A minibinder for a bacterial antitoxin

The surface our binder covers is a hydrophobic patch edged with lysine and arginine, running from helix onto the neighbouring strands and a loop. It belongs to an antitoxin from the Bacteroidota/Chlorobiota group, of which we may have just one domain. Every structure here, and every gain, loss or tie, is a computational estimate rather than a measurement.

The target: MIAANYSEFRAGLKKYLDHVEEDNETLVIKRKSGKGTVLISLEEYNSIMETLHLLNSRKNADRLYESIEQMKSGKTHKPNPEQLK

The starting binder: SIHMGVLAMLAADIPDLREMAGKLELSKKQRKDYDKKMNALLKKYAKAVRMVANPNTKDDDILEIFQEIMLLVEQLWDILKEVEAEARAANS

Structure prediction before any mutation:
Amino acid sequence: MIAANYSEFRAGLKKYLDHVEEDNETLVIKRKSGKGTVLISLEEYNSIMETLHLLNSRKNADRLYESIEQMKSGKTHKPNPEQLK
Amino acid sequence: SIHMGVLAMLAADIPDLREMAGKLELSKKQRKDYDKKMNALLKKYAKAVRMVANPNTKDDDILEIFQEIMLLVEQLWDILKEVEAEARAANS
Repeated sequence: MIAANYSEFRAGLKKYLDHVEEDNETLVIKRKSGKGTVLISLEEYNSIMETLHLLNSRKNADRLYESIEQMKSGKTHKPNPEQLK
Repeated sequence: SIHMGVLAMLAADIPDLREMAGKLELSKKQRKDYDKKMNALLKKYAKAVRMVANPNTKDDDILEIFQEIMLLVEQLWDILKEVEAEARAANS
């Protein structure tokens, strides 16, 4: 996750967009209005949507919930890629 | 595409700018400056939409017009924040 204010984002526009597109980084922008905006790649967006689809299954939701609880406890290992889908 | 995401972000400030400008009492000079910059913003945004839709447009040209639009957005917010600060000082 990368954070920038509006002026920083404008000044380094290509760099920030390359991070989002090429590295699948989440970019958080603090706008001049005070509101925040998140930019993510289409690939990252599709990954999130697939996870939400899996959560609509009671069986898959239970497995994902257990993984989240393990990460919250600070005892984490790399998530199984299948569980992230 | 990422360009469409940037366009969406840039457009989102327009209603917020209009709402805040409607709540503040701008002087004649401040209103003229705001309107000039808002008109320029709208024209450049329309051009940026056409450029993103055109597959022959170079990426560097798209990034350049995005940066120009972003500068106008910053300047418009600076005008409104200055007006708001003047109003607060007058009430203290």

The binder's first helix lies against target F9, L17 and T37 and offers aspartates to target R31 and K35. Its third helix covers target Y6, R10 and L13 and reaches the loop at K32. We compare each variant with the template, the best design so far. Substituted positions always belong to the binder.

1. If we change M to I at position 70 and D to L at position 78, predicted binding is severely compromised. Binder M70 nestles among target Y6, F9, R10 and L13, while binder D78 pairs with target K32. The variant has no reliable pose, so poor packing by branched isoleucine and the lost charge are only suspects.

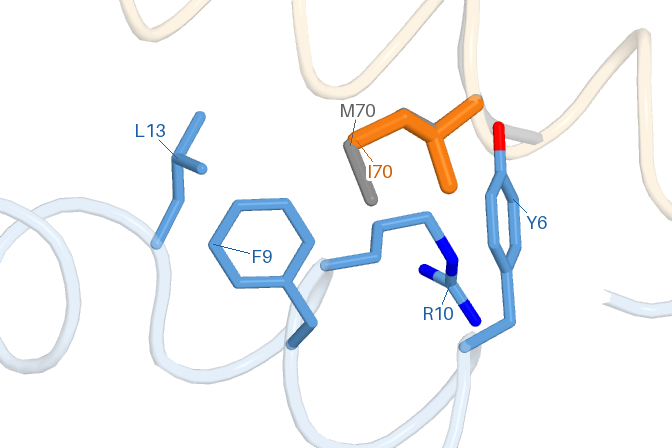
M to I at position 70, overlaid on the earlier pose by target Y6, F9, R10 and L13, with the old side chain gray, the new orange and the target blue. Each close-up shows one of several predicted models, with close polar atoms joined by dashes; the text follows the consensus of the predictions, so the two can differ.

2. The variant with L to I at position 63 and W to Q at position 77 is predicted to lose affinity. Isoleucine keeps the contacts with target L13 and K14, but glutamine gives up tryptophan's packing against target K32 and S33. Hydrogen bonds from binder E74 and K81 also vanish, suggesting that the large ring steadies this end.

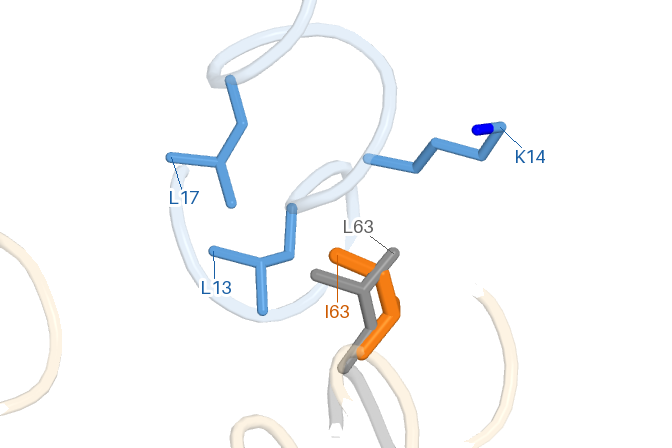
L to I at position 63, near target L13, K14 and L17.

3. With F to Y at position 66 and M to L at position 70, the binder's modelled hold is much weaker. Both new residues keep their predecessors' partners, yet binder Q67 and E74 stop packing against target R10. Altered shapes in the centre may unsettle the neighbours.

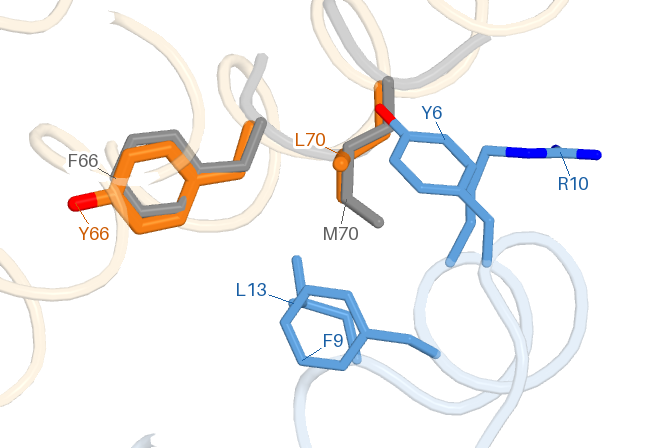
F to Y at position 66 and M to L at position 70, with target Y6, F9, R10 and L13.

4. The binder with I to L at position 2 and L to I at position 63 roughly matches the template in predicted affinity. Binder L2 stays on target L17 and trades E21 for V20, while binder I63 retains target L13 and K14. This tolerance points toward the lost tryptophan as the problem in variant 2.

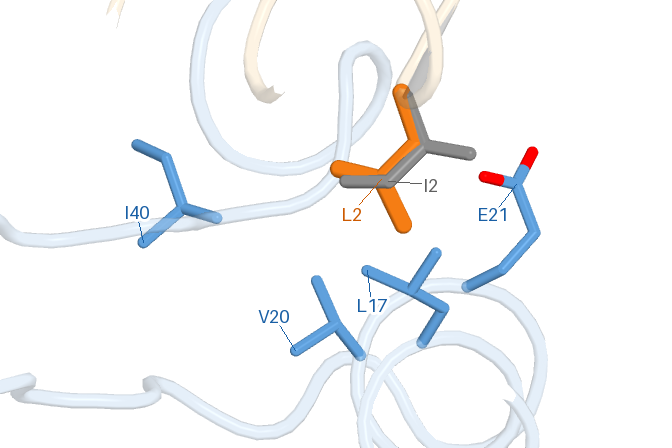
I to L at position 2, near target L17, V20 and E21.

5. Consider G to Y at position 5 and V to M at position 6, which tend to worsen predicted binding. Methionine extends valine's contact with target L17 to F9 and L13, while tyrosine only grazes target I40. The wider contact does not explain the loss, though the added bulk may fit poorly.

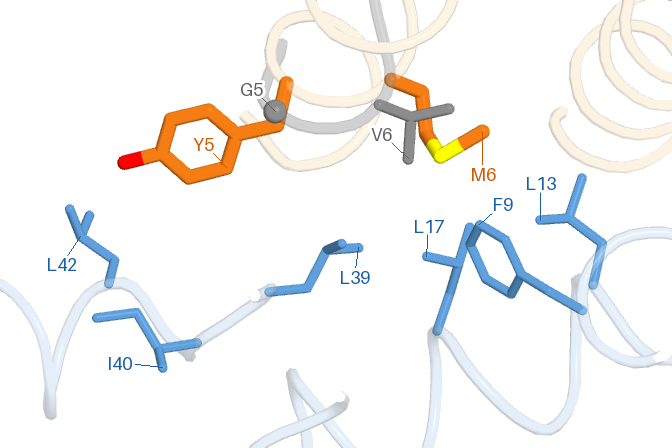
G to Y at position 5 and V to M at position 6, with target F9, L13, L17 and I40.

6. If we change A to G at position 12 and L to A at position 63, predicted binding is essentially untouched. Position 12 skims target R31 either way, and alanine gives up most of leucine's packing on target L13 and K14. New polar contacts from the binder's first helix to target Y6 and R31 may compensate.

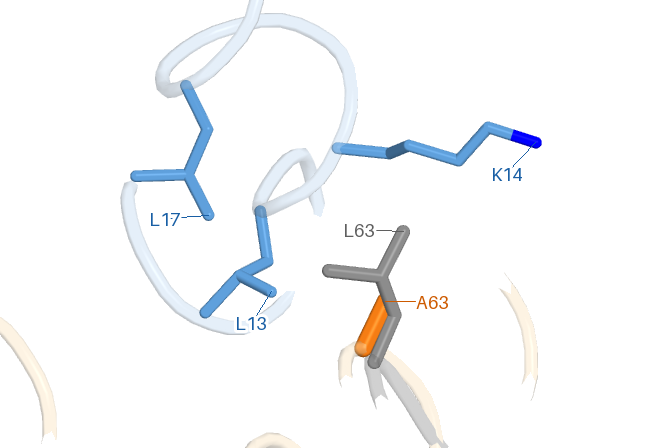
L to A at position 63, near target L13, K14 and L17.

7. The variant with I to N at position 2 and Q to D at position 67 is expected to lose affinity. Asparagine exchanges packing on target L17 and E21 for a hydrogen bond to the target's I40 backbone. Aspartate forms a salt bridge with target R10 but loses glutamine's bond to that residue's backbone and its contact with L13. The new polar links apparently cannot repay those losses.

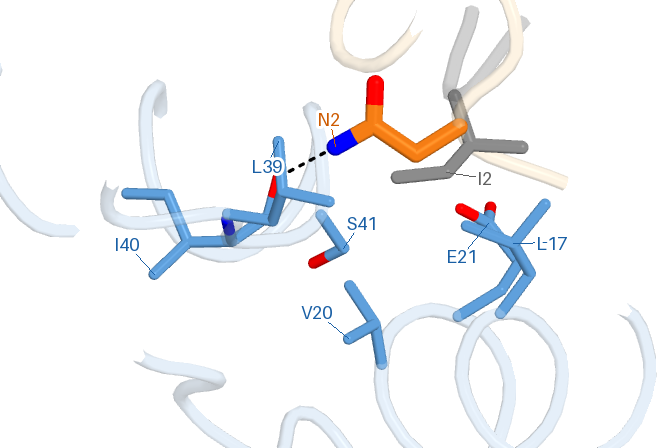
I to N at position 2, near target L17, E21 and I40.

8. With F to V at position 66 and E to D at position 74, the modelled hold is far weaker. Valine still touches target L13. Aspartate forms salt bridges with target R10 and K32, but loses glutamate's packing on Y6, S7 and R10 and its hydrogen bond to S7. Reach may matter here as well as charge.

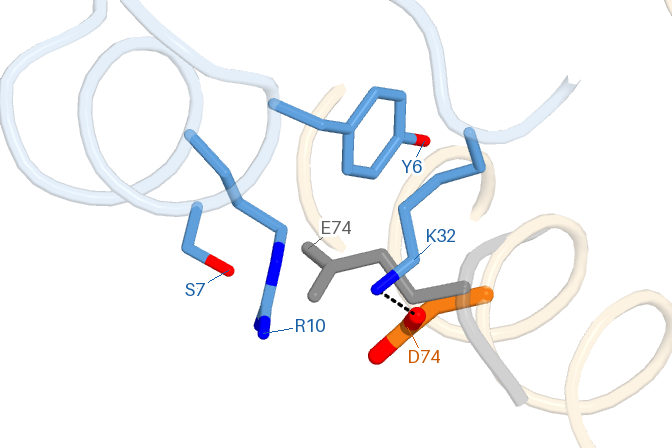
E to D at position 74, with target Y6, S7, R10 and K32.

9. The binder with H to Y at position 3 and M to K at position 20 is predicted to outbind the template. Tyrosine settles against target L17, where histidine made no lasting contact, and position 20 stays clear of the target. Covering that leucine is a plausible source of the gain. Both substitutions enter the template.

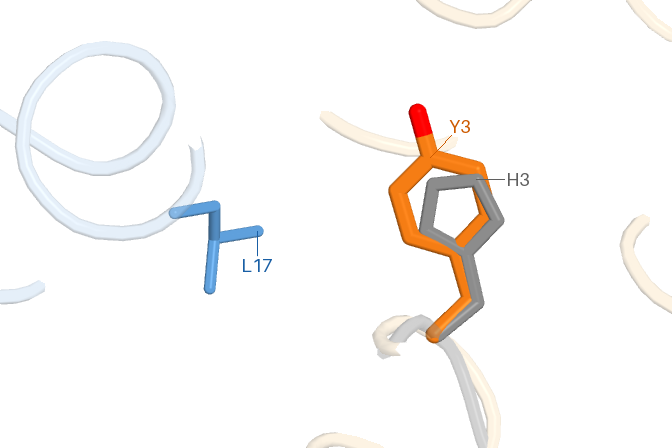
H to Y at position 3, beside target L17.

10. Consider Y to E at position 3 and L to M at position 71, which tend to weaken predicted binding. Methionine rests on target R10 just as leucine did. Glutamate, a poor partner for a hydrophobic surface, loses tyrosine's contact with target L17 and is the likelier cause.

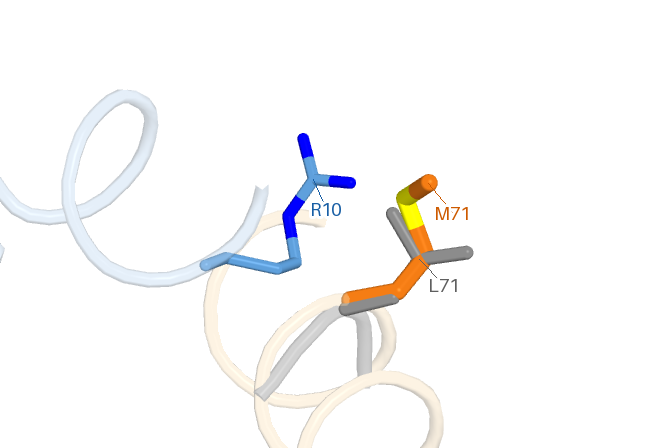
L to M at position 71, beside target R10.

11. If we change L to A at position 63 and Q to R at position 67, predicted binding is compromised. Alanine again only brushes target L13. Arginine keeps glutamine's packing on target R10 and L13, but loses the backbone hydrogen bond and brings positive charge to an already basic patch.

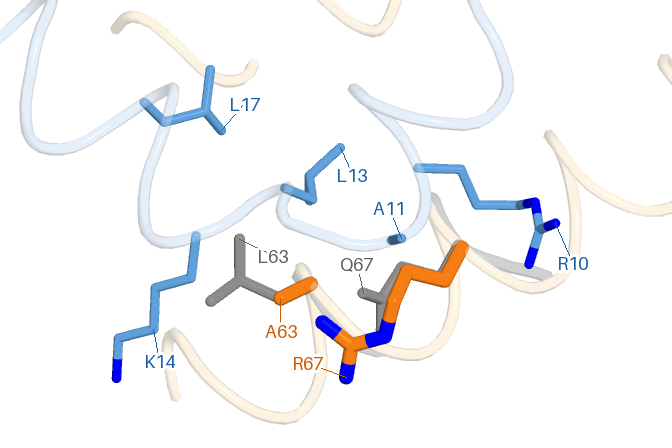
L to A at position 63 and Q to R at position 67, with target R10, L13 and K14.

12. The variant with Q to E at position 67 and M to Q at position 70 is predicted to lose affinity heavily. No dependable pose emerges. Glutamate cannot donate glutamine's hydrogen bond to the target's R10 backbone, and a polar amide probably suits target Y6 and F9 less well than methionine does.

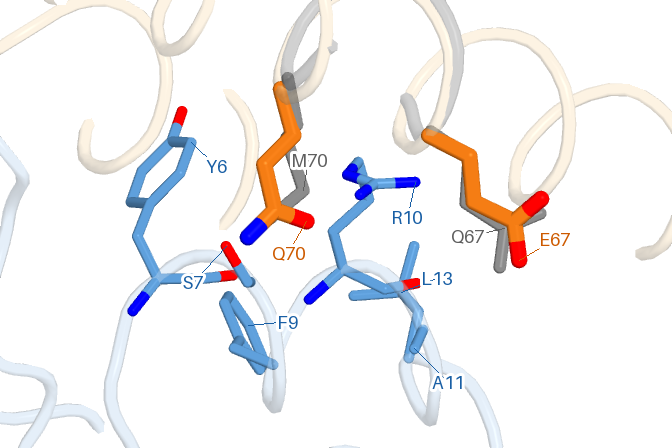
Q to E at position 67 and M to Q at position 70, overlaid on the earlier pose by target Y6, F9, R10 and L13.

13. With Y to M at position 3 and V to L at position 73, the computed hold is much weaker. Methionine fails to keep tyrosine's contact with target L17, and leucine hardly meets target Y6, where valine packed. Hydrophobicity alone seems insufficient without a matching shape.

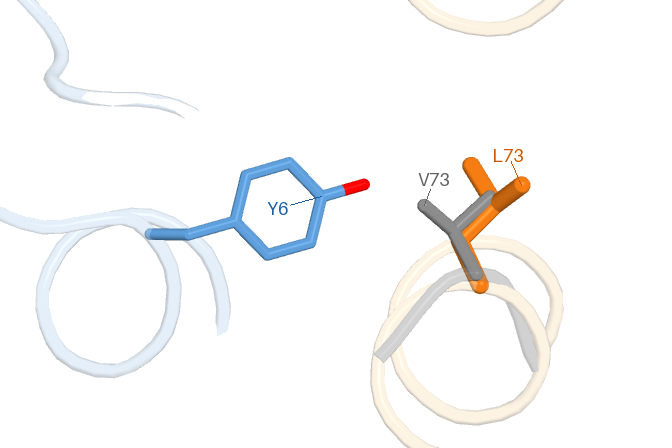
V to L at position 73, near target Y6.

14. The binder with D to Q at position 16 and E to Q at position 74 falls far short of the template in predicted affinity. Its placement is uncertain. In the template, binder D16 pairs with target R31 and K35, and binder E74 with target R10, so neutralising both plausibly removes important attraction.

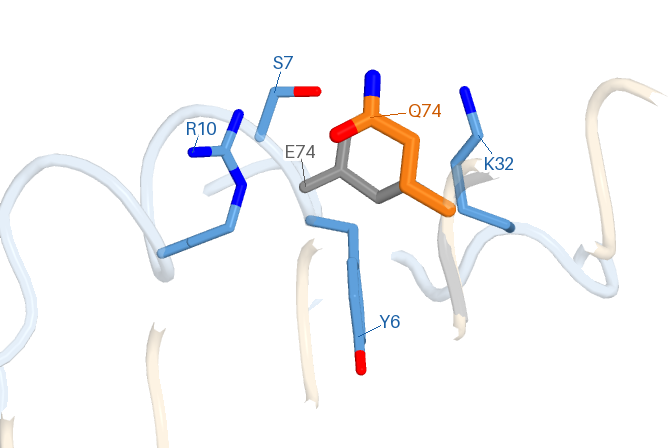
E to Q at position 74, overlaid on the earlier pose by target Y6, S7, R10 and K32.

15. Consider P to A at position 15 and E to D at position 84, which tend to improve predicted binding. Neither position has a steady target contact before or after. However, binder I2 gains a backbone hydrogen bond to target E21, binder D13 packs against target Y6, and binder D16 bonds to target S33. Removing proline may let the first helix seat better. Both substitutions join the template.

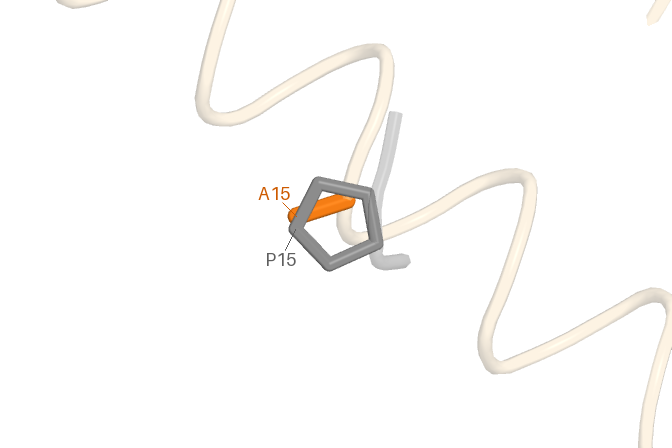
P to A at position 15, with no target residue close enough to show.

16. If we change M to E at position 9 and L to Y at position 71, predicted binding is badly compromised. Binder M9 sits among target Y6, F9, I29, R31 and T37, and binder L71 lies on target R10. With no trustworthy pose, we can only suspect the cost of burying a charge at position 9.

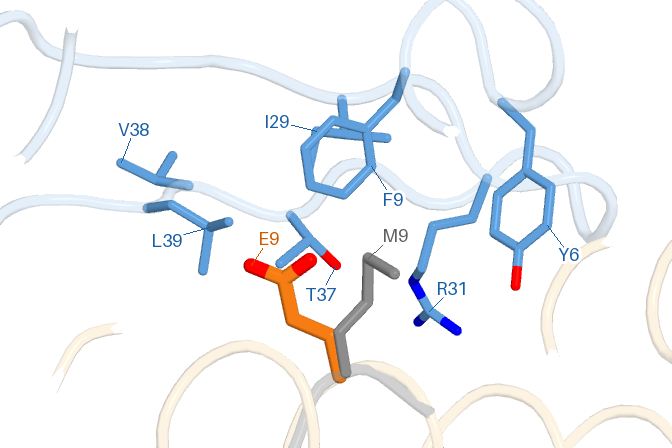
M to E at position 9, overlaid on the earlier pose by target Y6, F9, I29, R31 and T37.

17. The variant with L to H at position 63 and V to A at position 73 is expected to keep about the template's affinity. Histidine preserves the packing on target L13 and K14, and alanine still meets target Y6. Position 73 seems to accept shrinking more readily than growth.

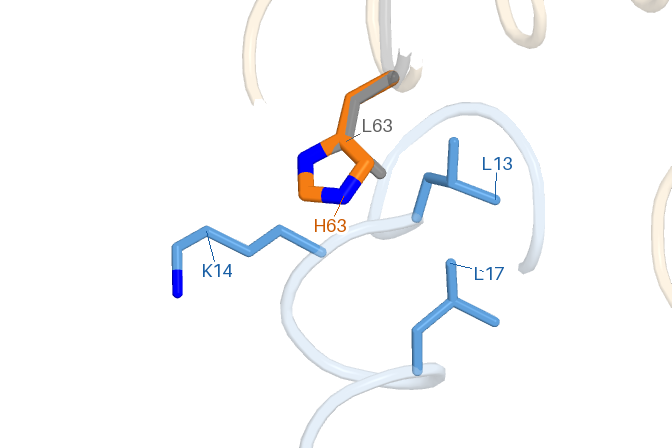
L to H at position 63, near target L13, K14 and L17.

18. With D to E at position 13 and E to H at position 74, the modelled hold is far weaker. Binder D13 normally links target Y6 and R31, and binder E74 links target S7 and R10. No convincing pose results, but lengthening one acid and removing the other could disrupt both networks.

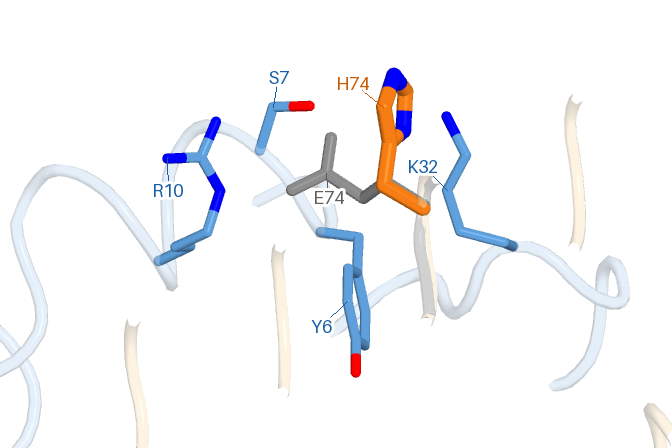
E to H at position 74, overlaid on the earlier pose by target Y6, S7, R10 and K32.

19. The binder with V to I at position 6 and L to A at position 63 is predicted to underperform the template. Isoleucine adds target F9 to valine's contact with L17, while alanine keeps target K14 but loses L13. Binder M9 also leaves target Y6, and binder I2 loses its bond to target E21, hinting that extra bulk shifts the first helix.

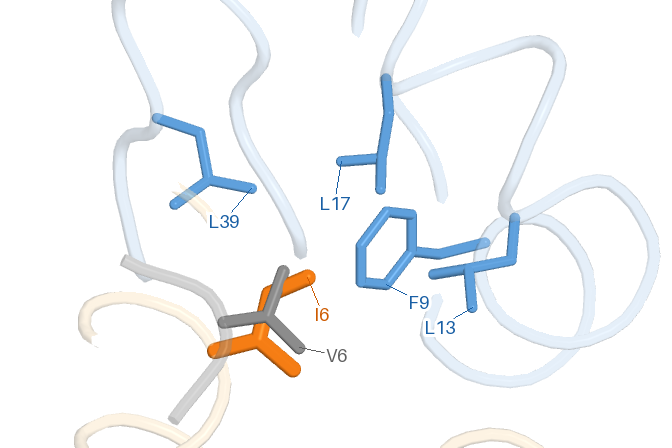
V to I at position 6, near target F9, L13 and L17.

The best design is variant 15, with a confidently modelled interface and far better predicted binding than the start. It carries H to Y at position 3, P to A at position 15, M to K at position 20 and E to D at position 84.

Its sequence: SIYMGVLAMLAADIADLREKAGKLELSKKQRKDYDKKMNALLKKYAKAVRMVANPNTKDDDILEIFQEIMLLVEQLWDILKEVDAEARAANS

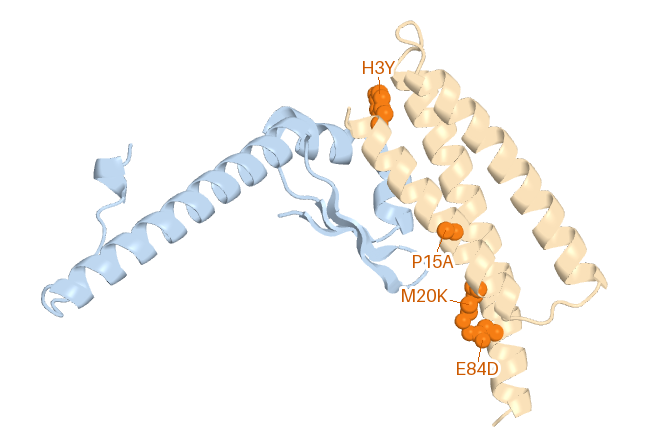
The final complex, with the target pale blue, the binder pale orange and the substituted side chains as orange spheres.

So what does this target want? Because substitutions came in pairs, individual preferences remain inferences. The predictions favor flexible, hydrophobic methionines at binder positions 9 and 70 around target Y6 and F9, with binder F66 on target L13. Over target L17 they favor an aliphatic residue at position 2, tyrosine at 3 and a compact valine at 6.

For the basic rim, they favor aspartates at binder positions 13 and 16 facing target R31 and K35, and the full length of glutamate at 74 for target S7 and R10. Glutamine at 67 supplies a hydrogen bond to the target backbone, and tryptophan at 77 covers the loop. Position 63 is comparatively permissive, and alanine appears preferable to proline at 15.

The predictions argue against replacing either methionine, neutralising or resizing those acids, charging position 67, and enlarging positions 6 or 73.